# A Nanobody on a Kinase-Domain Protein: Reading the Interface Residue by Residue

The target is the aspartate/glutamate/uridylate kinase domain-containing protein from Gammaproteobacteria. Residues are numbered sequentially along each chain shown.

Target sequence: MSVIIIKLGGSLMRSAELSSWLKSINSVSINSNIIIVPGGGEFADSVRSLQKTHELGDVTAHKMALLAMCQYGYLLAGMNSKLYIVDGIDLLPSHLGKNVPLIWLPTALIDDDSEIAANWDFTSDSIALWLATKLSATKLVLVKSVELNDAKESIRNHINNHSIDQGFQKLSELYQGEILFFEKSQASNLLDLI

Starting nanobody, the first incumbent: QVQLQESGGGLVQAGGSLRLSCAASGSTFGLNTMDWDRQAPGKQRELVATINILGNANYADSVKGRFTISRDNAKNTVYLQMNSLKPEDTAVYYCNALVIPLSGTLTRYWGQGTQVTVSS

Computed backbone of the complex, before any changes:
């Protein structure tokens, strides 16, 4: 049973396309194990602003950003009752194979200060890639606001544009599945992955 | 910063059974594949069984059909059920785990080992 991870970024939060993505995910989940990793969206933007305003330490700000991902996860679940929230890592494998798309909340990270302190420069894309590596997912789909032409070029551009995310680079060398970049209007193309 | 604690080893007669357990503790966020290896006196360490986070298992040819590896992700524990034991299975059995943190830098942790002795 293949696992496909789909990271729904913050650029979708206010878009008309978000509903289309959730419908396509429901359709694909009939034949594949789908796990949604929510981005932080506007919730994470507020964390960054408050960190600057109050000069918050990186560990505190990162915990808030992980909670921002959780808030977006609940927003997605509120929009579509077929999505099932899975909190943390330990029970995630037991929910696979049930033809129900899962929303994964990264709550296990919140209490691991050594991971947080060591990895402040990572992004929600890095968290999604880490999960894909952990579960040996066959595909990782990253939904972007702009179209990218080539998977290798897109990965190189992603690393260069986020320049300091060394975790993403190392994880991408470990990950054996496909990394796919979809533009937000390409929700129907998700059906072609099955 | 993962600690692995094996238990369940001991002395058993040929044809008997044992169940080994290995519990992982500490920073288990990145816990991934868990393995059982063994080392008989005067021999090189060999892989016995491996299991990934999804429960997919693989076995050495010498133990296929007799040994079963399983895991409980909620308890971060791996088990080795050893049936139809032979004197050739006498060894120290080591639990080990691959840990993949967010940094992407892999580390493998090892337990101290547990002795299994199969008498004829």
């Amino acid at each position: 049973m293949s696992v496909i991870i789909i990271k729904l970024g913050g650029s979708l939060m206010r878009s008309a396309e978000l509903s289309s993505w959730l419908k396509s995910i429901n359709s694909v989940s009939i034949n594949s194990n789908i796990i949604i990793v929510p981005g932080g969206g506007e919730f994470a933007d507020s964390v960054r602003s408050l960190q600057k305003t109050h000069e918050l330490g990186d560990v505190t700000a990162h915990k808030m950003a992980l909670l921002a991902m959780c808030q977006y996860g609940y927003l997605l679940a509120g929009m579509n009752s077929k999505l099932y929230i899975v909190d943390g890592i330990d029970l995630l494998p037991s929910h696979l194979g049930k033809n129900v798309p899962l929303i994964w909340l990264p709550t296990a990270l919140i209490d691991d200060d050594s991971e947080i302190a060591a990895n402040w420069d990572f992004t929600s894309d890095s968290i999604a890639l880490w999960l894909a590596t952990k579960l040996s997912a066959t595909k990782l789909v990253l939904v972007k606001s702009v179209e990218l032409n080539d998977a290798k070029e897109s990965i190189r551009n992603h690393i260069n544009n986020h320049s300091i995310d060394q975790g993403f680079q190392k994880l991408s060398e470990l990950y054996q599945g496909e990394i796919l970049f979809f533009e937000k209007s390409q929700a129907s193309n998700l059906l072609d992955l099955i | 910063q993962v600690q692995l604690q094996e238990s369940g080893g001991g002395l058993v007669q040929a044809g008997g059974s044992l169940r080994l357990s290995c519990a992982a503790s500490g920073s288990t966020f990145g816990l991934n594949t868990m393995d059982w290896d063994r080392q008989a006196p005067g021999k090189q360490r060999e892989l016995v069984a491996t299991i990934n986070i999804l429960g997919n298992a693989n076995y050495a040819d010498s133990v296929k059909g007799r040994f079963t590896i399983s895991r409980d992700n909620a308890k971060n524990t791996v088990y080795l059920q050893m049936n139809s034991l032979k004197p050739e299975d006498t060894a120290v059995y080591y639990c080990n785990a691959l840990v993949i943190p967010l940094s992407g830098t892999l580390t493998r942790y090892w337990g101290q080992g547990t002795q299994v002795t199969v008498s004829s």

Every structure and every ranking below is the output of computation; nothing here has been measured at the bench.

## CDR1 at the K134 edge

Q: The first mutant carries one substitution, L31F, in the binder's CDR1. How does it rank against the starting design?

A: It ranks level with the incumbent, so the substitution is predicted to be tolerated but is not carried forward. In the incumbent, L31 holds target K134 through a backbone hydrogen bond, not through its side chain. The mutant's own contacts at this position can't be read reliably. Exchanging one greasy side chain for another may matter little where the backbone makes the contact.

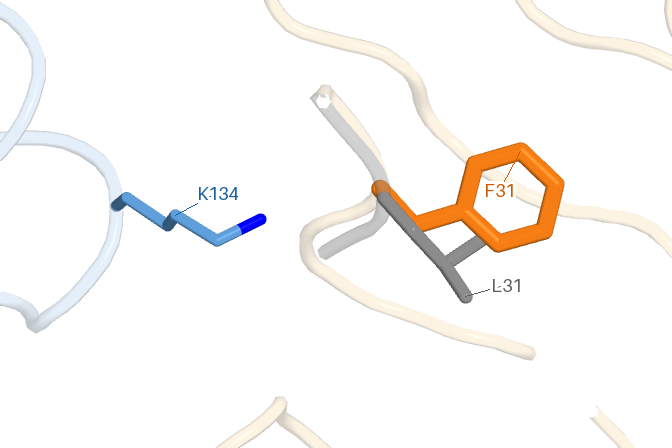
L31F in close-up, with the old side chain gray, the new one orange and target residue K134 blue. In every panel, a dashed line is a polar contact in that particular model; the discussion ignores those that don't recur across predictions.

## CDR2 over K134 and L135

Q: Next comes I53R, a single substitution in the binder's CDR2. What does arginine do there?

A: The predicted effect is negative, and the incumbent stays. I53 lies against K134 and L135 of the target, a good place for a compact, greasy side chain. Where R53 would settle is unclear from the model. A likely reason for the drop is that arginine brings a positive charge close to the like-charged K134 and suits greasy L135 poorly.

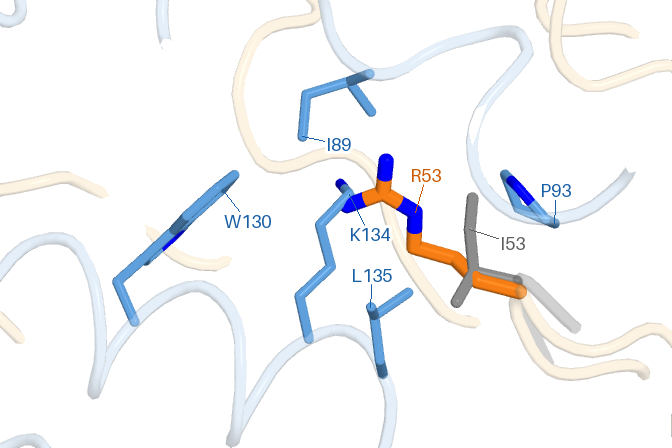
I53R laid onto the earlier design's pose, near target residues I89, P93, W130, K134 and L135.

## Across the three loops

Q: This mutant joins F29E in CDR1 with G104W in CDR3. Does the pair help?

A: No, it ranks worse, and neither substitution is kept. F29 rests against A108, L109, E115 and W130 of the target and adds a backbone hydrogen bond to K134. G104 has only slight contact with K170, L171 and L174. The new contacts are uncertain at both positions. Glutamate probably fits the greasy surface of L109 and W130 badly, but the pair can't show how much G104W contributes.

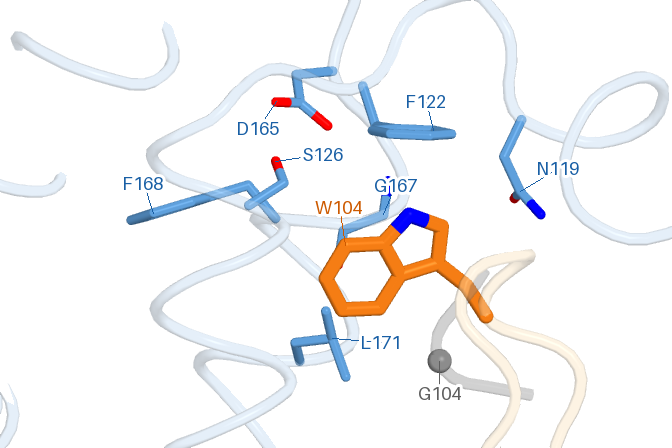
G104W laid onto the earlier design's pose, with N119, F122, S126, D165, G167, F168 and L171 of the target.

Q: Now I53Q in CDR2 is paired with L106I in CDR3. How does this mutant fare?

A: It scores below the incumbent, which remains the design to beat. I53 covers K134 and L135, while L106 sits against target L174; the replacement contacts are not resolved. Glutamine is polar, so it may be a poorer partner for L135 than isoleucine. L106I keeps a greasy side chain of the same size, yet its share of the loss remains unknown.

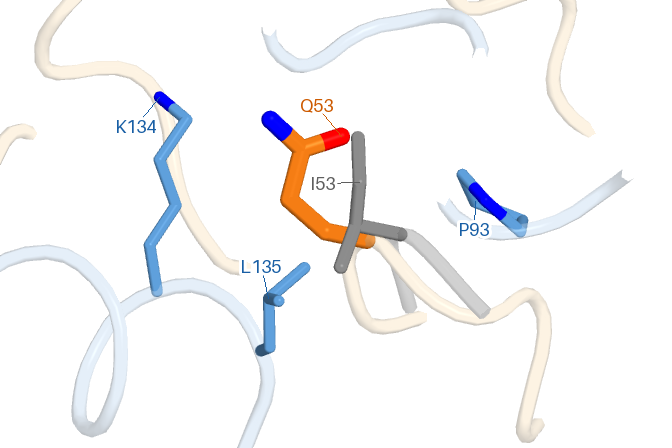
I53Q in close-up, with target residues P93, K134 and L135.

Q: Two CDR3 substitutions come together here, L102F and T105I. Better or worse?

A: Worse: the mutant is expected to be a weaker binder and is set aside. L102 is buried among L109, N119, F122, I127 and W130 of the target, and its backbone hydrogen-bonds to E115. T105 hydrogen-bonds to K170. The model gives no dependable view of either new side chain. Isoleucine cannot replace threonine's polar contact, and phenylalanine may be too bulky for the space leucine fills; the two effects are not separated.

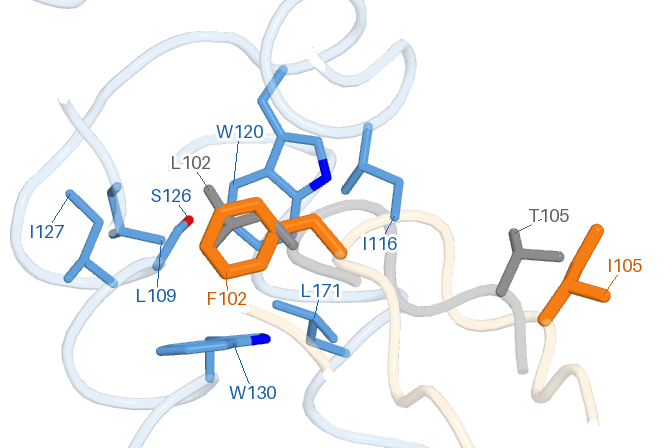
L102F and T105I, drawn with L109, I116, W120, S126, I127, W130 and L171 of the target.

Q: S27A in CDR1 arrives with S103W in CDR3. What is the verdict?

A: The pair is predicted to be damaging, so the starting design is still the incumbent. S27 hydrogen-bonds to target D112, and S103 uses its backbone to hydrogen-bond to N119. What replaces these contacts can't be made out. Alanine lacks the hydroxyl group of serine and tryptophan is far larger, so either change could plausibly cost something.

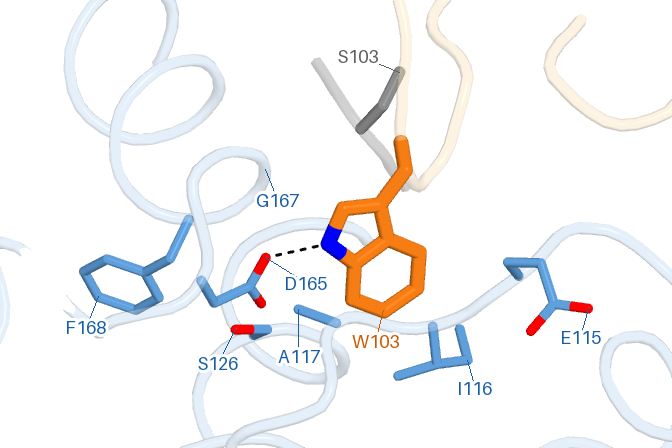
S103W beside target residues E115, I116, A117, S126, D165, G167 and F168.

Q: L102F returns, this time with G104F, also in CDR3. Does a different partner change the picture?

A: It does not; the mutant ranks below the incumbent, and both substitutions are dropped. The leucine's greasy surroundings and its backbone bond to E115 are again at stake, while G104 only grazes K170, L171 and L174. No trustworthy contacts emerge for the two phenylalanines. Added bulk is a reasonable suspect, although the pair hides which ring matters more.

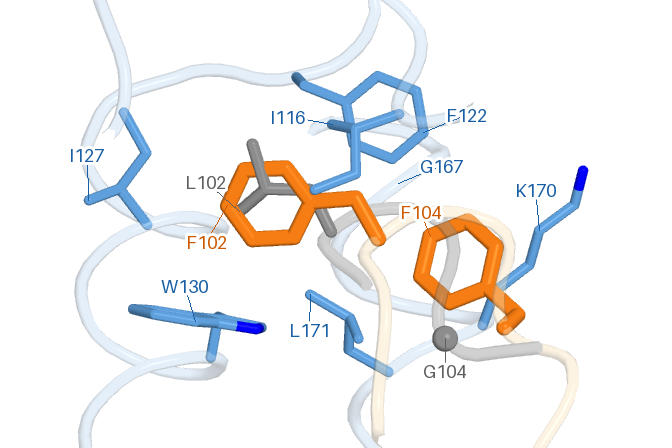
L102F and G104F, with I116, F122, I127, W130, G167, K170 and L171 of the target.

Q: The next mutant makes two small changes in CDR3, S103G and G104S. Are they small in effect too?

A: The mutant still ranks worse, and the incumbent is unchanged. S103 offers a backbone hydrogen bond to N119, and G104 touches the target only lightly. The new arrangement is too uncertain to interpret. Neither substitution adds much size or any charge, so the known contacts do not explain the loss.

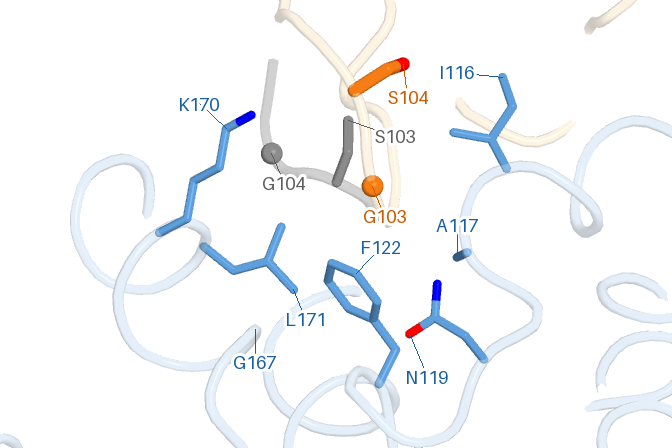
S103G and G104S near target residues I116, A117, N119, F122, G167, K170 and L171.

Q: F29M in CDR1 is combined with V99D in CDR3. Where does this mutant land?

A: It ranks better and becomes the new incumbent, carrying both substitutions. M29 still lies against L109, E115 and W130, though it loses A108 and the backbone bond to K134. V99 had no steady target contact, whereas D99 forms a salt bridge with K134 despite sitting near like-charged E115. Elsewhere, L54 gains L96 and S27 loses its bond to D112. The new charge pairing may help, but the gain belongs to the pair.

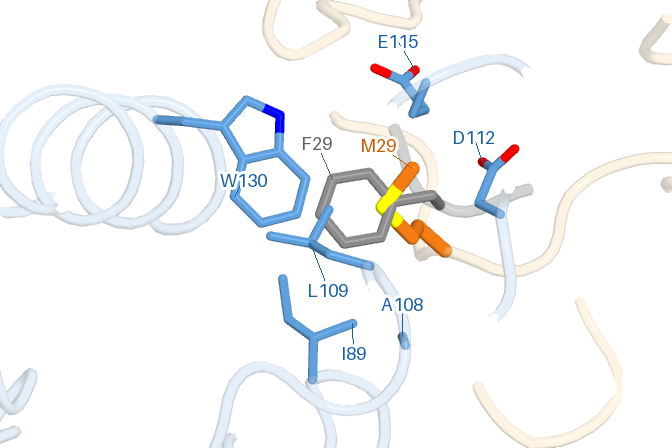
F29M in close-up, with I89, A108, L109, D112, E115 and W130 of the target.

## The CDR3 core and its neighbours

Q: Starting from that incumbent, L102M and L106I are introduced in CDR3. Do these mild substitutions pass?

A: They do not: the predicted effect is negative, and neither is kept. In the incumbent, L102 touches I127 and W130 and makes a backbone hydrogen bond to E115. M102 keeps those greasy neighbours and adds L109, but the bond to E115 disappears. I106 stays against L174, as L106 did. Losing the polar contact with E115 may explain part of the drop.

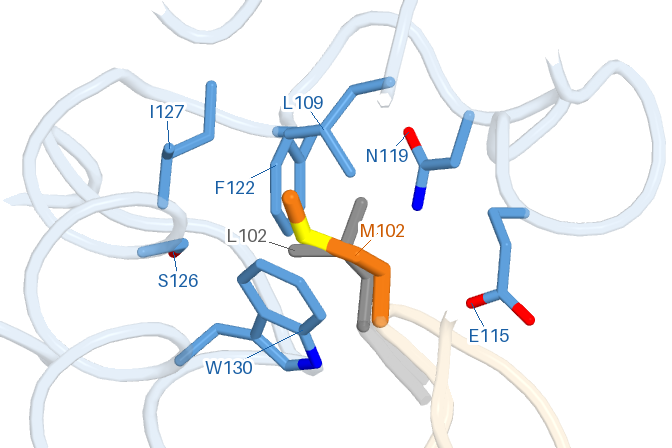
L102M with target residues L109, E115, N119, F122, S126, I127 and W130.

Q: What happens when T28M in CDR1 is joined to G104I in CDR3?

A: The mutant ranks far worse, leaving the incumbent in place. T28 hydrogen-bonds to D112 in the incumbent, and G104 brushes K170, L171 and L174. The mutant's contacts are left undetermined at both sites. Methionine cannot replace threonine's hydroxyl in that bond, a plausible cost, but G104I may be equally to blame.

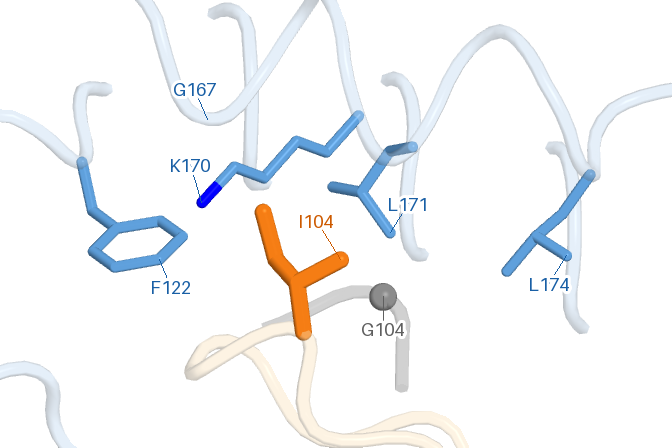
G104I, with F122, G167, K170, L171 and L174 of the target.

Q: I53V in CDR2 comes with G104Y in CDR3. How does that combination rank?

A: Far below the incumbent, so both substitutions are discarded. I53 now rests against I89, K134 and L135, while G104 has its usual light contact. The structure prediction does not settle where V53 or Y104 goes. Valine is still greasy, only slightly smaller, so the much larger tyrosine may be the heavier burden; no mutant separates them.

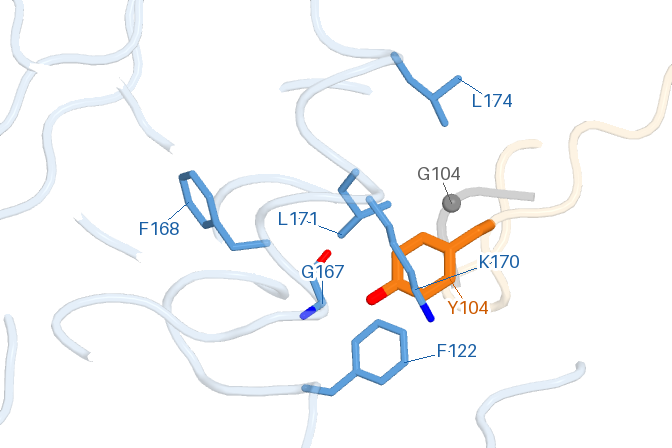
G104Y shown with target residues F122, G167, F168, K170, L171 and L174.

Q: D99L and L102P both alter CDR3. Is this mutant an advance?

A: It is predicted to be strongly damaging, and D99 and L102 both remain. D99 pairs its negative charge with K134, while L102 contacts I127 and W130 and bonds through its backbone to E115. The replacements' contacts are unclear. Leucine has no charge to offer K134, which may account for some of the loss, with L102P an equally open possibility.

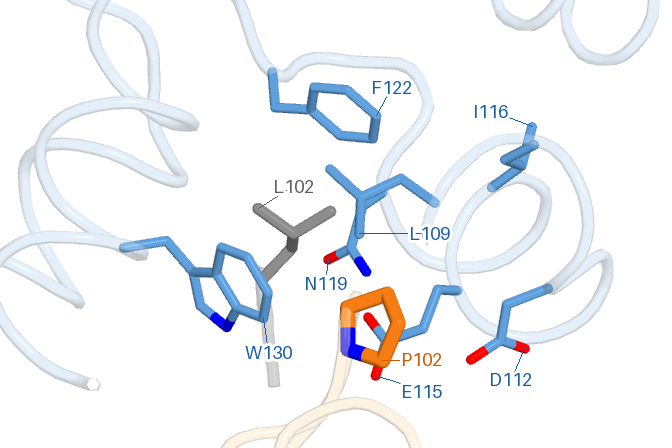
L102P laid onto the earlier design's pose, with L109, D112, E115, I116, N119, F122 and W130 of the target.

## CDR1 facing W130

Q: M29K stands alone, placing lysine in CDR1. Does the charge find a use?

A: Apparently not, since the mutant ranks worse and M29 stays. M29 sits against L109, E115 and W130; K29 loses all of these and only skims D90 and A108. A charged side chain seems less at home beside greasy L109 and W130, even with acidic E115 close by. With a single substitution, the predicted loss can be assigned to this position.

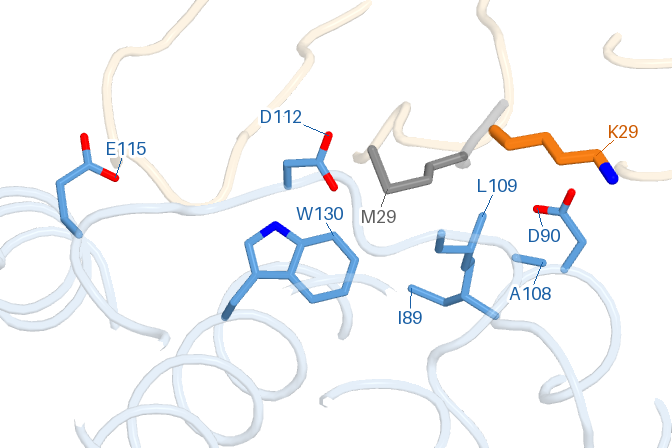
M29K, with target residues I89, D90, A108, L109, D112, E115 and W130.

## CDR3 beside acids and lysine

Q: S103R and G104R put two arginines side by side in CDR3. What does the ranking say?

A: The mutant falls far below the incumbent, and neither arginine is carried on. S103 now only skims K170, and G104 lies lightly near K170, L171 and L174. The arginines' positions are not dependable in the model. Bringing positive charge near K170 probably causes repulsion, though the two sites are not tested apart.

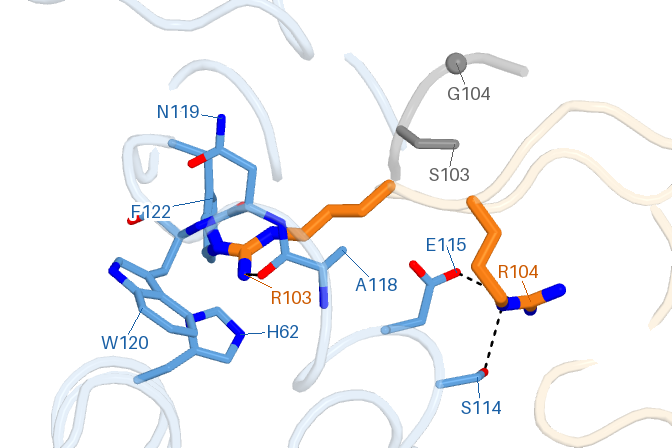
S103R and G104R, with H62, S114, E115, A118, N119, W120 and F122 of the target.

Q: L31F reappears in CDR1, now with P101R in CDR3. Does it gain from the company?

A: This mutant ranks far better, and both substitutions enter the new incumbent. P101 only grazes E115, W130 and L171, whereas R101 forms salt bridges with D112 and E115, hydrogen-bonds to S114 and lies along E115. F31 touches K134 as lightly as L31 did, and L54 loses P93. Opposite charges make R101 the likelier source of the gain, especially as L31F alone ranked level in the starting design, but P101R is never tested alone.

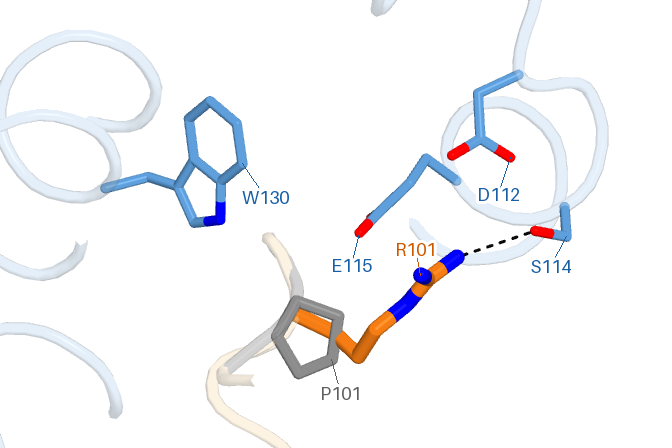
P101R near target residues D112, S114, E115 and W130.

Q: Finally, L106Q is tried alone in CDR3. What does glutamine change?

A: It ranks better, so L106Q joins the incumbent. Both L106 and Q106 rest against L174, and no other contact change is seen. The contacts therefore don't explain the improvement. Glutamine's polarity may suit a partly exposed site, but that is only a guess.

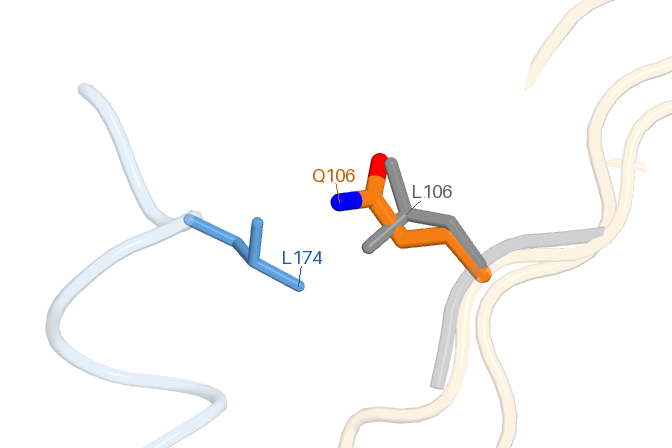
L106Q in close-up, with target residue L174.

## The whole interface

The overall best design carries F29M, L31F, V99D, P101R and L106Q, and it ranks far better than the start.

Final sequence: QVQLQESGGGLVQAGGSLRLSCAASGSTMGFNTMDWDRQAPGKQRELVATINILGNANYADSVKGRFTISRDNAKNTVYLQMNSLKPEDTAVYYCNALDIRLSGTQTRYWGQGTQVTVSS

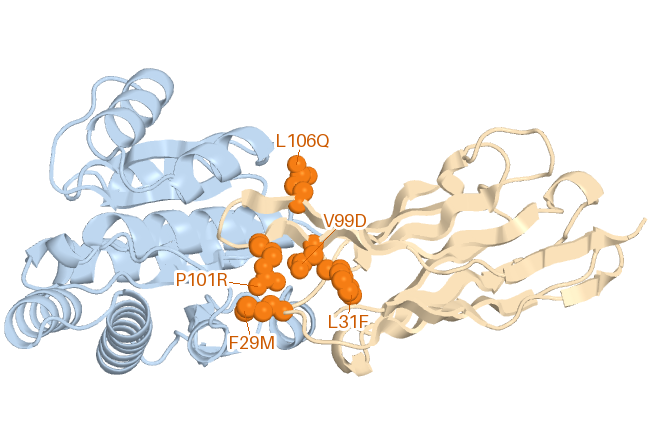
The whole final complex, with the target pale blue, the binder pale orange and the side chains that differ from the start as orange spheres.

## What this target wants from a binder

The predictions favor matching charge to charge and grease to grease. Acidic D112 and E115 favor a positive side chain at binder position 101, while K134 favors a negative one at 99; both gains came in pairs. Near L109 and W130, position 29 should stay greasy: lysine alone ranks worse, and glutamate does so in a pair. Phenylalanine and methionine both fit there, but are never compared in isolation.

At position 53, isoleucine suits I89 and L135. Arginine alone is unfavorable; glutamine and valine fail only in company. Keep L102 beside I127 and W130, since every mutant that changes it ranks worse, always with a second substitution. Position 106 accepts glutamine against L174, and 31 tolerates phenylalanine.

Avoid altering S103 and G104 without testing each separately: every pair touching them loses, even the small changes. Be wary of positive charge near K170 or K134. N32, which hydrogen-bonds to T133's backbone and to K134, and N56, which does so to M1's backbone, are untested but worth preserving in the predicted interface.